# A helical minibinder against a DUF861 protein

The starting design is a 68-residue minibinder with three helices, set against a DUF861 domain-containing protein from Pseudaminobacter arsenicus. All structures and binding effects described here come from computational prediction, not from experiments.

Target sequence: MVRIHEANAEKVTTNDLPTRTDGNPVHDSWPVFKNVNEKVRSGIWQSSAGAWVTEISGYTEFCYLIEGEALVTDQDGRVNHIKAGDAFVMPDGFTGRWEVAQFVKKYFVIANT

Starting binder: DEDLSEEEIRAKIRKLMAEIRRTARNDGASKAGLRKIRRLFREARRLARDYDPEDDSEIQDLIDQLNQ

Co-folded model of the target and the binder:
């Protein structure tokens, strides 16, 4: 059993996102778990305020929001308000825009598809 | 694009990445902009897959910069 906890990984920080659309959001991730063939990965991720585009290909991502909130607009123009306690999936082929007013943190599981 | 050199492939991918960035800034909140960005990502990955020679980590690094 592997606990998903920040103490179980070294933080990886990404700034100056290539697809940022507003502000200067900083993404931190804790890549806590990878299986032996690395097709399944899990950990913790967070972002400061800002906006960016996300494009997902070759994998599917399950998310559970731990803290904060975001607006996520999908490629069909649907706006989803995601807040702490919500679970959602960004499937393979997802393209959307994230907007974070203050802060957001989530658990994630990524599986190659 | 069948007989493109490695250098030509890198140049094409860099151009696609620049267009993704421009589209995100100018149209990233619109359906049309998001669909265009999706098409541009798909083309960049196709080039990287089809023309990824034995020790070409530079192309893979460019694609990884677009993924979280």
């Amino acid at each position: 059993m592997v606990r998903i906890h920040e103490a179980n990984a070294e933080k990886v920080t990404t700034n100056d996102l290539p697809t940022r659309t507003d502000g200067n959001p900083v993404h931190d991730s804790w890549p806590v778990f990878k299986n032996v063939n690395e097709k399944v990965r899990s950990g913790i991720w967070q972002s400061s305020a800002g906006a960016w585009v996300t494009e997902i290909s070759g994998y599917t991502e399950f998310c559970y929001l731990i803290e904060g909130e975001a607006l996520v607009t999908d490629q069909d123009g649907r706006v989803n308000h995601i807040k702490a306690g919500d679970a959602f999936v960004m499937p393979d082929g997802f393209t959307g825009r994230w907007e974070v007013a203050q802060f957001v943190k989530k658990y994630f599981v990524i599986a190659n598809t | 694009d069948e007989d493109l050199s490695e250098e030509e492939i890198r140049a094409k991918i860099r151009k696609l990445m620049a267009e993704i960035r421009r589209t995100a800034r100018n149209d990233g909140a619109s359906k049309a902009g998001l669909r265009k960005i999706r098409r541009l990502f798909r083309e960049a990955r196709r080039l990287a897959r089809d023309y990824d020679p034995e020790d070409d980590s530079e192309i893979q690094d460019l694609i990884d910069q677009l993924n979280q």

Helix 1 lies along a target loop, with binder R21 against target P18 and binder A24 against target T19. Helix 2 crosses the target's strands around V53, E55 and T95, and its R35 and R45 form salt bridges with target D76 and E55. Each mutant is compared with the template, the best design so far.

## Helix 2 and its neighbours

The first mutant combines L34I and Q65L, and it scores far above the starting design. Binder L34 lies against target V53, Q75, T95 and G96, whereas I34 keeps Q75 and T95 and reaches R97. In helix 3, position 65 only grazes target P18 with either side chain. Elsewhere, binder R21 gains a salt bridge to target D16, while binder R35 and R38 gain hydrogen bonds to the target's Q75 backbone and T95, respectively. Isoleucine's branching may seat helix 2 better, but neither substitution is tested alone. Both enter the template.

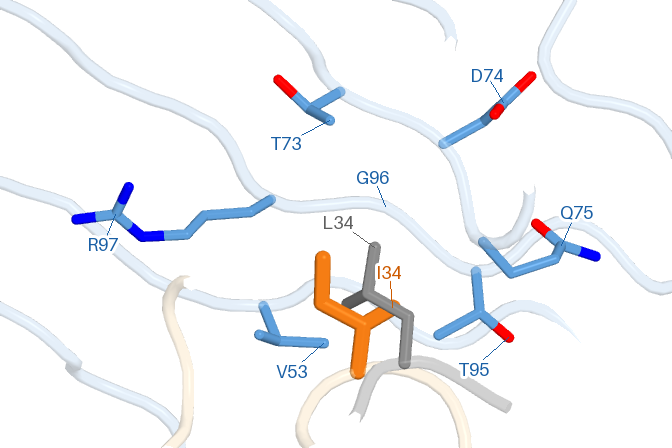
L34I near target V53, Q75, T95 and R97, with the old side chain gray, the new one orange and target residues blue. Only one of the repeated predictions is pictured each time, with dashes for its possible hydrogen bonds; the discussion ignores those that don't recur across predictions.

With M17L, the score is about level with the template's. Methionine and leucine both rest on target P18 from helix 1, and either seems to offer enough nonpolar surface for the proline ring. The template keeps M17.

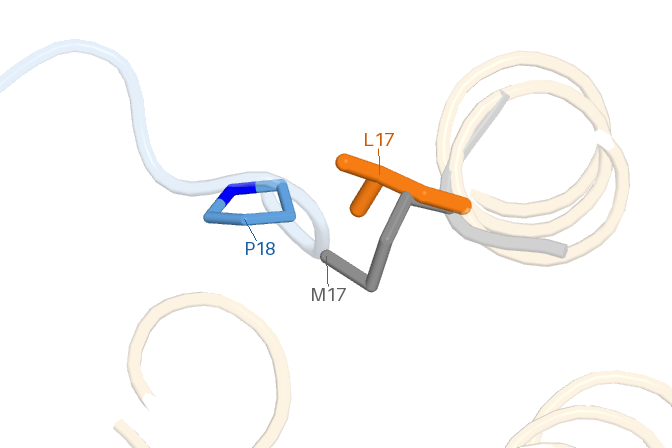
M17L beside target P18.

The pair I34Q and R38M is far inferior by the score. In the template, binder I34 covers target Q75, T95 and R97, and binder R38 hydrogen-bonds to target T95 and the G93 backbone. The mutant cannot be placed reliably. It makes a packing residue polar and removes a hydrogen-bond donor, and either could contribute.

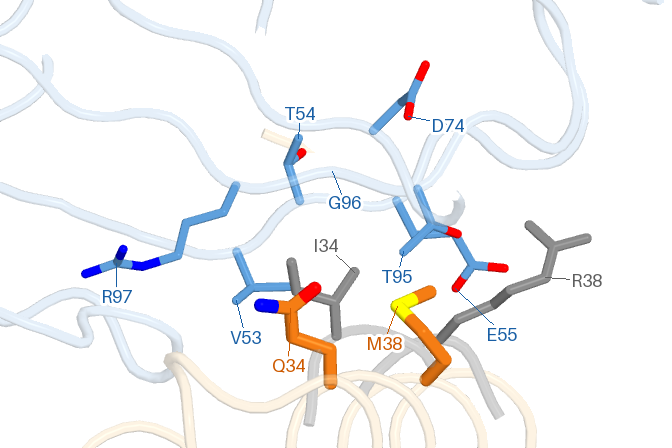
I34Q and R38M near target V53, E55, T95 and R97.

A29E lowers predicted affinity. Binder A29, in the loop after helix 1, touches target R97, and glutamate adds a salt bridge to that contact. Binder R38 also gains contact with target G93, but binder I34 loses R97. An exposed ion pair competes with water and may not repay the lost packing.

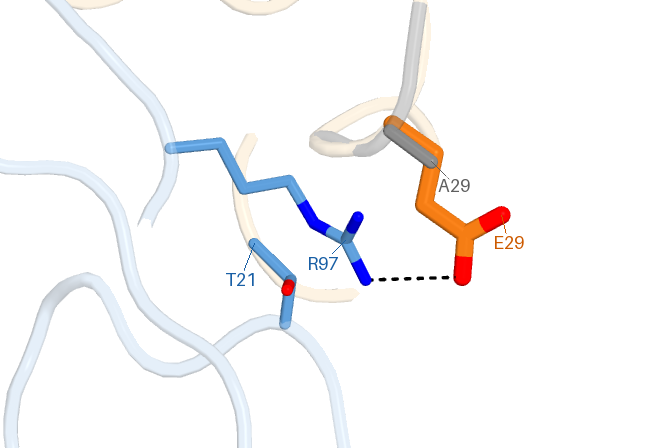
A29E with target T21 and R97.

F41V brings a large increase in predicted affinity. Binder F41 spans target T19 and E55, while valine touches only E55. Binder I20 now meets target P18 and T19, and binder R42 meets target E55, although binder I34 loses target T95. The bulky ring may have been holding neighbouring side chains away from the target. V41 joins the template.

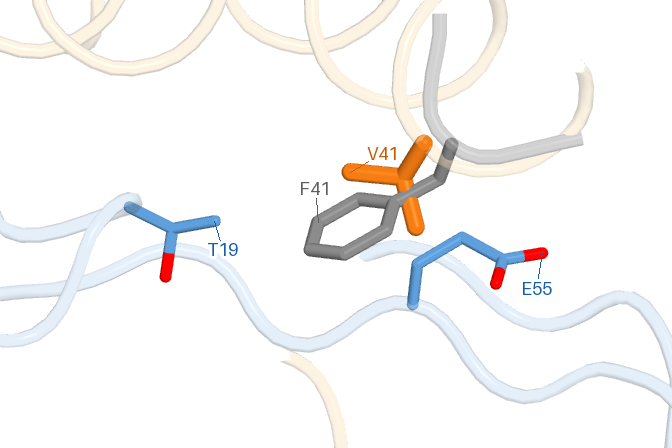
F41V with target T19 and E55.

## Helix 1, the connecting loop and the C-terminus

R22K together with Q68N leaves the score essentially unchanged. Binder position 22 has no persistent target contact with either residue. At the binder's end, Q68 hydrogen-bonds to target T19 and W52, whereas the shorter N68 bonds to target T54; both touch target H27. The terminal amide seems able to exchange partners at little cost. Neither substitution is kept.

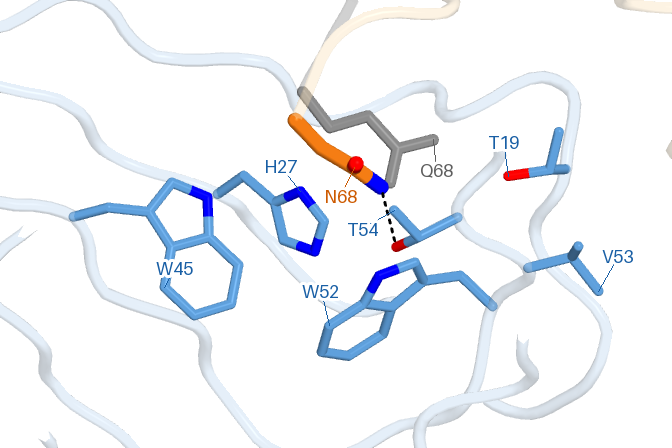
Q68N among target T19, H27, W52 and T54.

The mutant carrying R21W and A29G scores far below the template. Binder R21 normally pairs with target D16 and leans on P18, while binder A29 touches target R97. No dependable pose emerges for the mutant. Tryptophan cannot make the salt bridge and glycine may loosen the loop, but their effects cannot be separated.

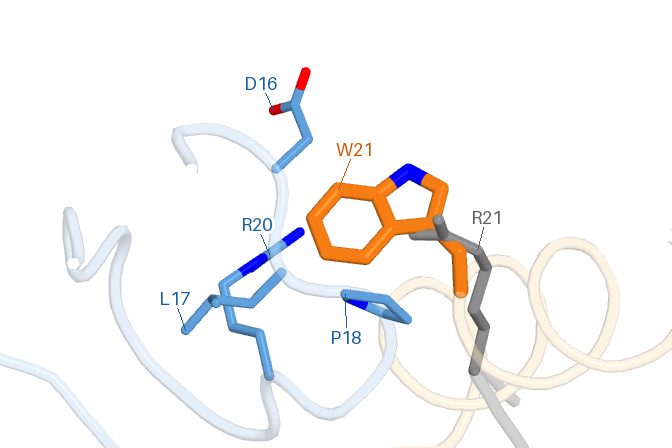
R21W near target D16, P18 and R20.

Predicted affinity falls steeply with A24S and G28H. Binder S24 touches target T19 just as alanine does. Binder G28 skims target T21, V53 and R97, whereas histidine settles against T21 alone. These contacts explain little. A hydroxyl may be poorly accommodated at 24, or the loop may need glycine's backbone freedom.

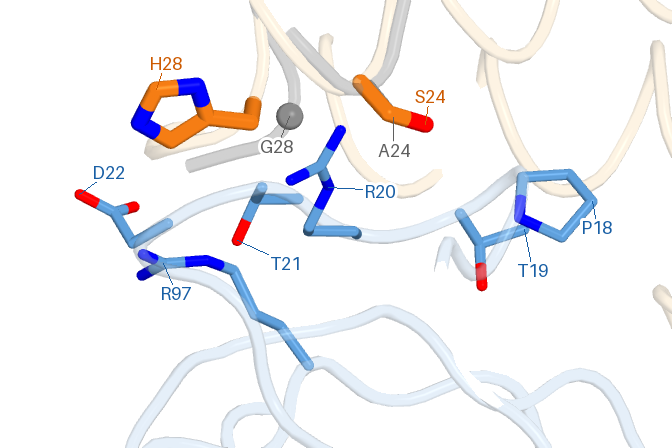
A24S and G28H near target T19, T21 and R97.

Combining A24R with I34T also gives a design far inferior by the score. The template sets binder A24 against target T19 and binder I34 against target Q75 and R97; the mutant's position is uncertain. Arginine may be too long for alanine's place, and threonine offers less nonpolar surface than isoleucine.

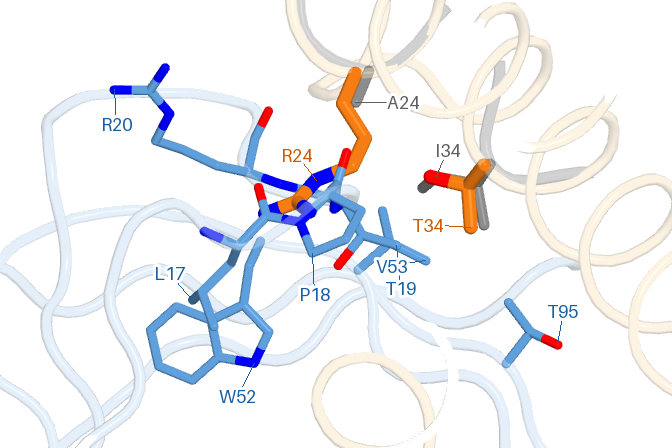
A24R and I34T, laid onto the earlier design's pose, near target T19, R20, V53 and T95.

## Side chains facing the target's strands and loop

R38A makes little difference to predicted affinity. Binder R38 hydrogen-bonds to target Q75, T95 and the G93 backbone, while alanine simply touches target E55 and T95. Binder K31 picks up target G77, and binder I34 picks up target V53. The arginine's hydrogen bonds therefore look dispensable, perhaps because new packing compensates. This also casts suspicion on I34Q in the earlier pair, though methionine need not behave like alanine. The template retains R38.

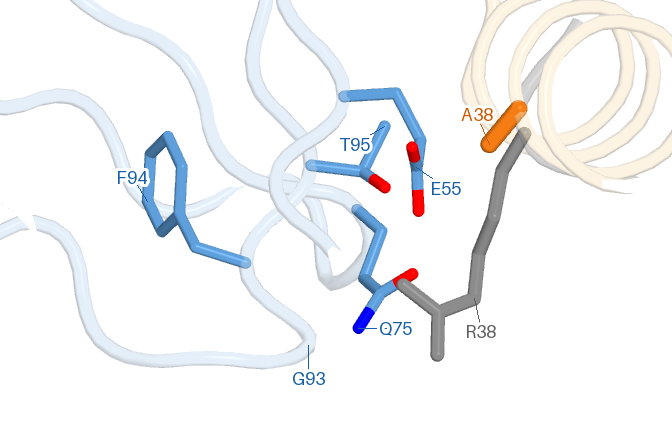
R38A near target E55, Q75, G93 and T95.

R25K scores on a par with the template. Binder R25 sits near the like charge of target R20, which lysine only brushes. The positive charge remains, so the mutant does not reveal whether repulsion matters here. R25 stays.

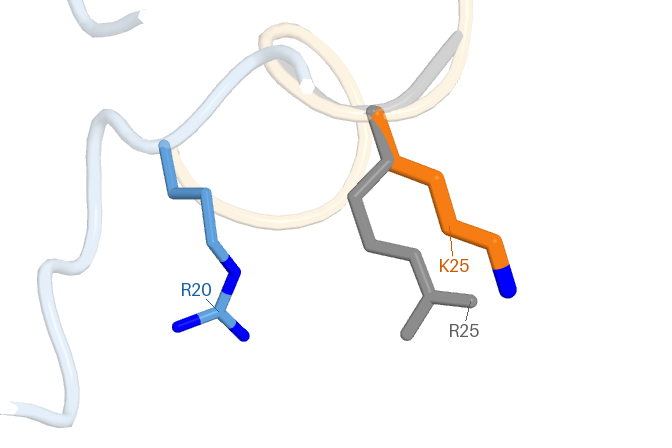
R25K beside target R20.

A24T causes a large decrease in predicted affinity. Threonine keeps alanine's contact with target T19 and adds contact with target T21 and a hydrogen bond to the target R20 backbone. Binder R25 is also no longer close to that arginine. These changes look helpful, yet this single substitution is costly. A plausible reading is that helix 1 sits best with only a methyl group here, which also fits the serine and arginine mutants.

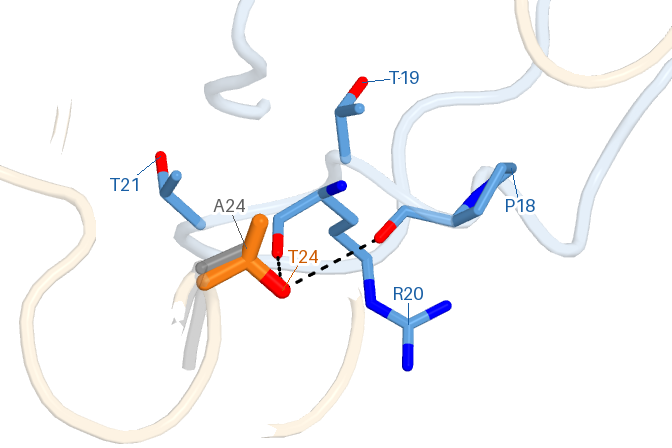
A24T against target P18, T19, R20 and T21.

## Contacts across the three helices

Together, I34T and L66N score far below the template. Binder position 34 exchanges its packing on target Q75 and R97 for glancing contact with V53 and T95. Binder L66 touches target P18, whereas N66 lies against target T54 and hydrogen-bonds with V53 and Y59. Binder R38 moves from target Q75 toward E55, and binder R35 loses its bonds to target Q75 and D76. The binder appears to shift, and either substitution could be responsible.

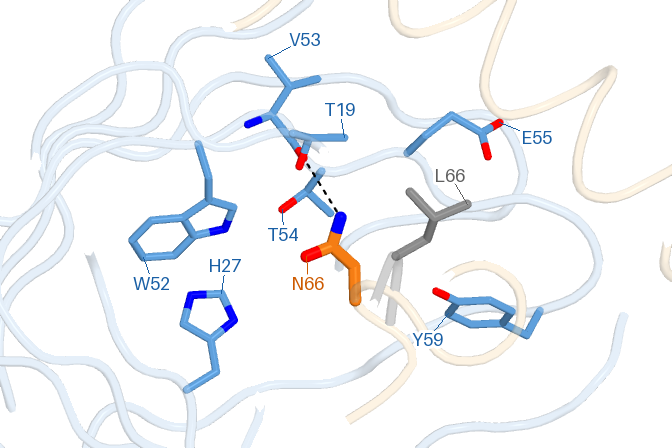
L66N near target V53, T54 and Y59, with the old binder laid onto the new pose.

For A24L with I34M, predicted affinity drops sharply. No trustworthy pose shows what becomes of the template's contacts, from binder A24 to target T19 and from binder I34 to target Q75 and R97. Both replacements are hydrophobic, so shape seems a likelier problem than polarity. Crowding at 24 could suffice, leaving methionine's effect unknown.

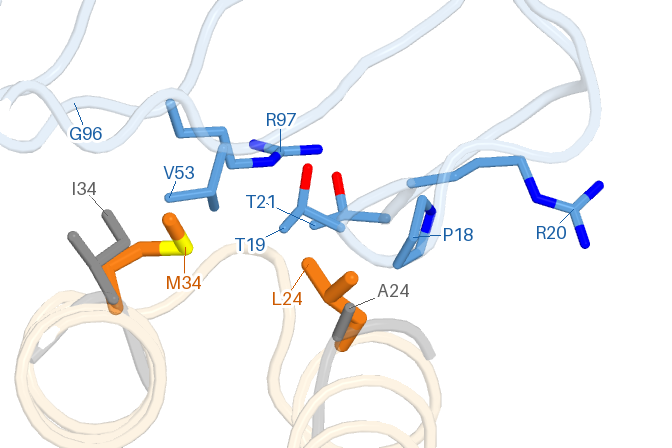
A24L and I34M, laid onto the earlier design's pose, near target T19, T21, V53 and R97.

G28H paired with R38T is far inferior to the template by the score. Histidine again trades glycine's light contacts for packing on target T21. Binder T38 keeps a hydrogen bond to target T95 but loses Q75 and G93, and binder R42 takes over the bond to the G93 backbone. Since alanine is tolerated at 38 and both H28 mutants fare poorly, G28H is the stronger suspect, though it is never tested alone.

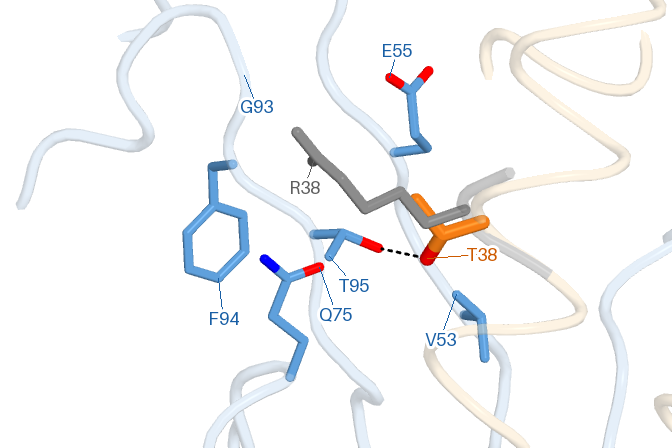
R38T near target E55, Q75, G93 and T95.

The A24L and Q68P mutant scores far below the template, and its placement is unresolved. Proline cannot reproduce the side-chain hydrogen bonding of binder Q68, which bonds to target T19 and W52 in the template. Leucine again enlarges the residue facing target T19, which might alone account for the decrease.

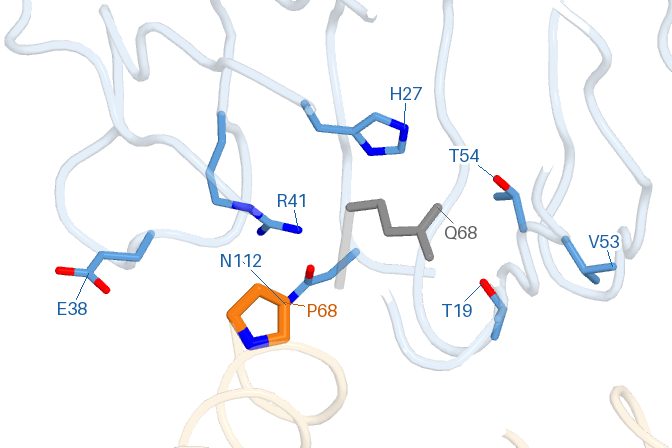
Q68P, laid onto the earlier design's pose, near target T19, H27 and T54.

With A11R and M17F, predicted affinity increases. Binder position 11 makes no lasting target contact before or after. F17 takes methionine's place on target P18, while binder L66 loses its contact there. Aromatic rings often stack well on proline, which makes phenylalanine a plausible contributor, but an indirect effect of R11 cannot be excluded. Both enter the template.

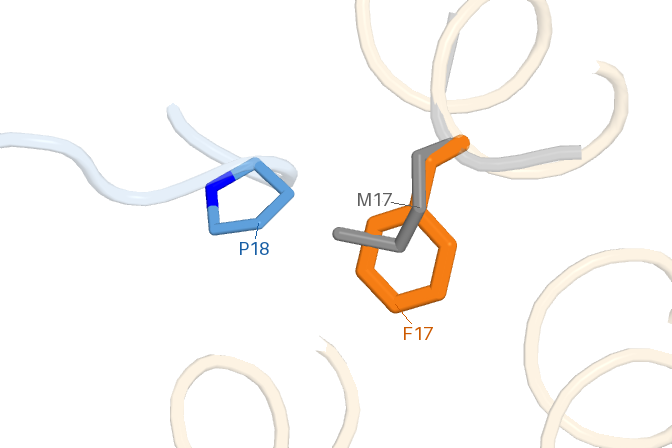
M17F beside target P18.

D61R with Q68N leaves the score much as it is. Binder position 61 stays clear of the target despite the charge reversal. In this template, binder Q68 touches and hydrogen-bonds to target T14 and makes backbone hydrogen bonds with target H27 and W45. N68 retains only the T14 interactions, again suggesting an adaptable terminus. Neither substitution is kept.

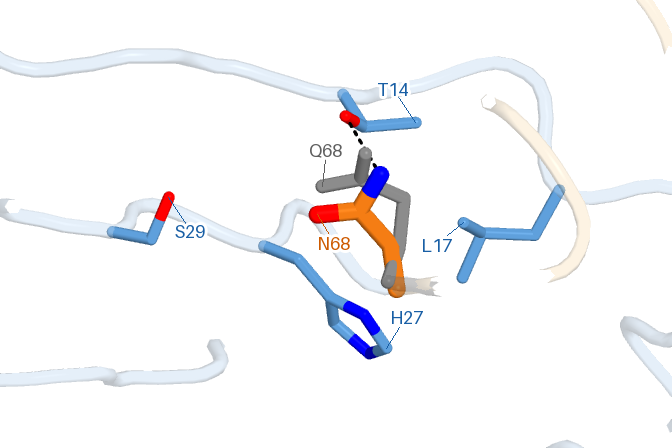
Q68N near target T14, L17 and H27.

## What this target wants from a binder

The best design carries A11R, M17F, L34I, F41V and Q65L. It scores far above the starting design, and its interface is predicted with confidence.

Final binder: DEDLSEEEIRRKIRKLFAEIRRTARNDGASKAGIRKIRRLVREARRLARDYDPEDDSEIQDLIDLLNQ

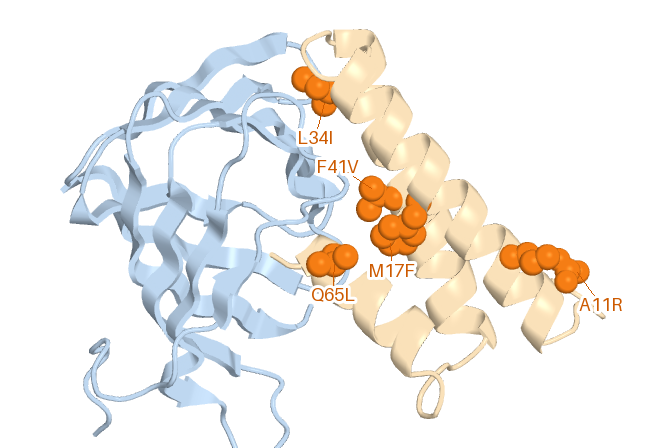
The final complex, with the target pale blue, the binder pale orange and side chains that differ from the start shown as orange spheres.

At the target's P18 and T19, the predictions favor a close nonpolar surface, supplied by binder F17, I20, A24 and L65. Binder position 24 appears to need alanine, since every larger residue tried belongs to a much poorer mutant. Glycine is the safer choice at binder 28 and alanine at 29, where an added salt bridge comes with lower predicted affinity.

Across the target's strands, the predictions favor compact, branched hydrophobic side chains: binder I34 against target Q75 and R97, I37 against target T19 and V53, and V41 against target E55. They argue against phenylalanine at 41 and, less directly, against polar residues at 34.

Around this packing, the favored design matches arginines to the target's acids, with binder R21 at D16, R35 at D76, and R42 and R45 at E55, although none is tested alone. Binder 38 tolerates alanine, and 25 and 68 accept conservative substitutions. Overall, the predictions favor side chains that let the helices sit close, and extra hydrogen bonds or salt bridges are no guarantee of a better score.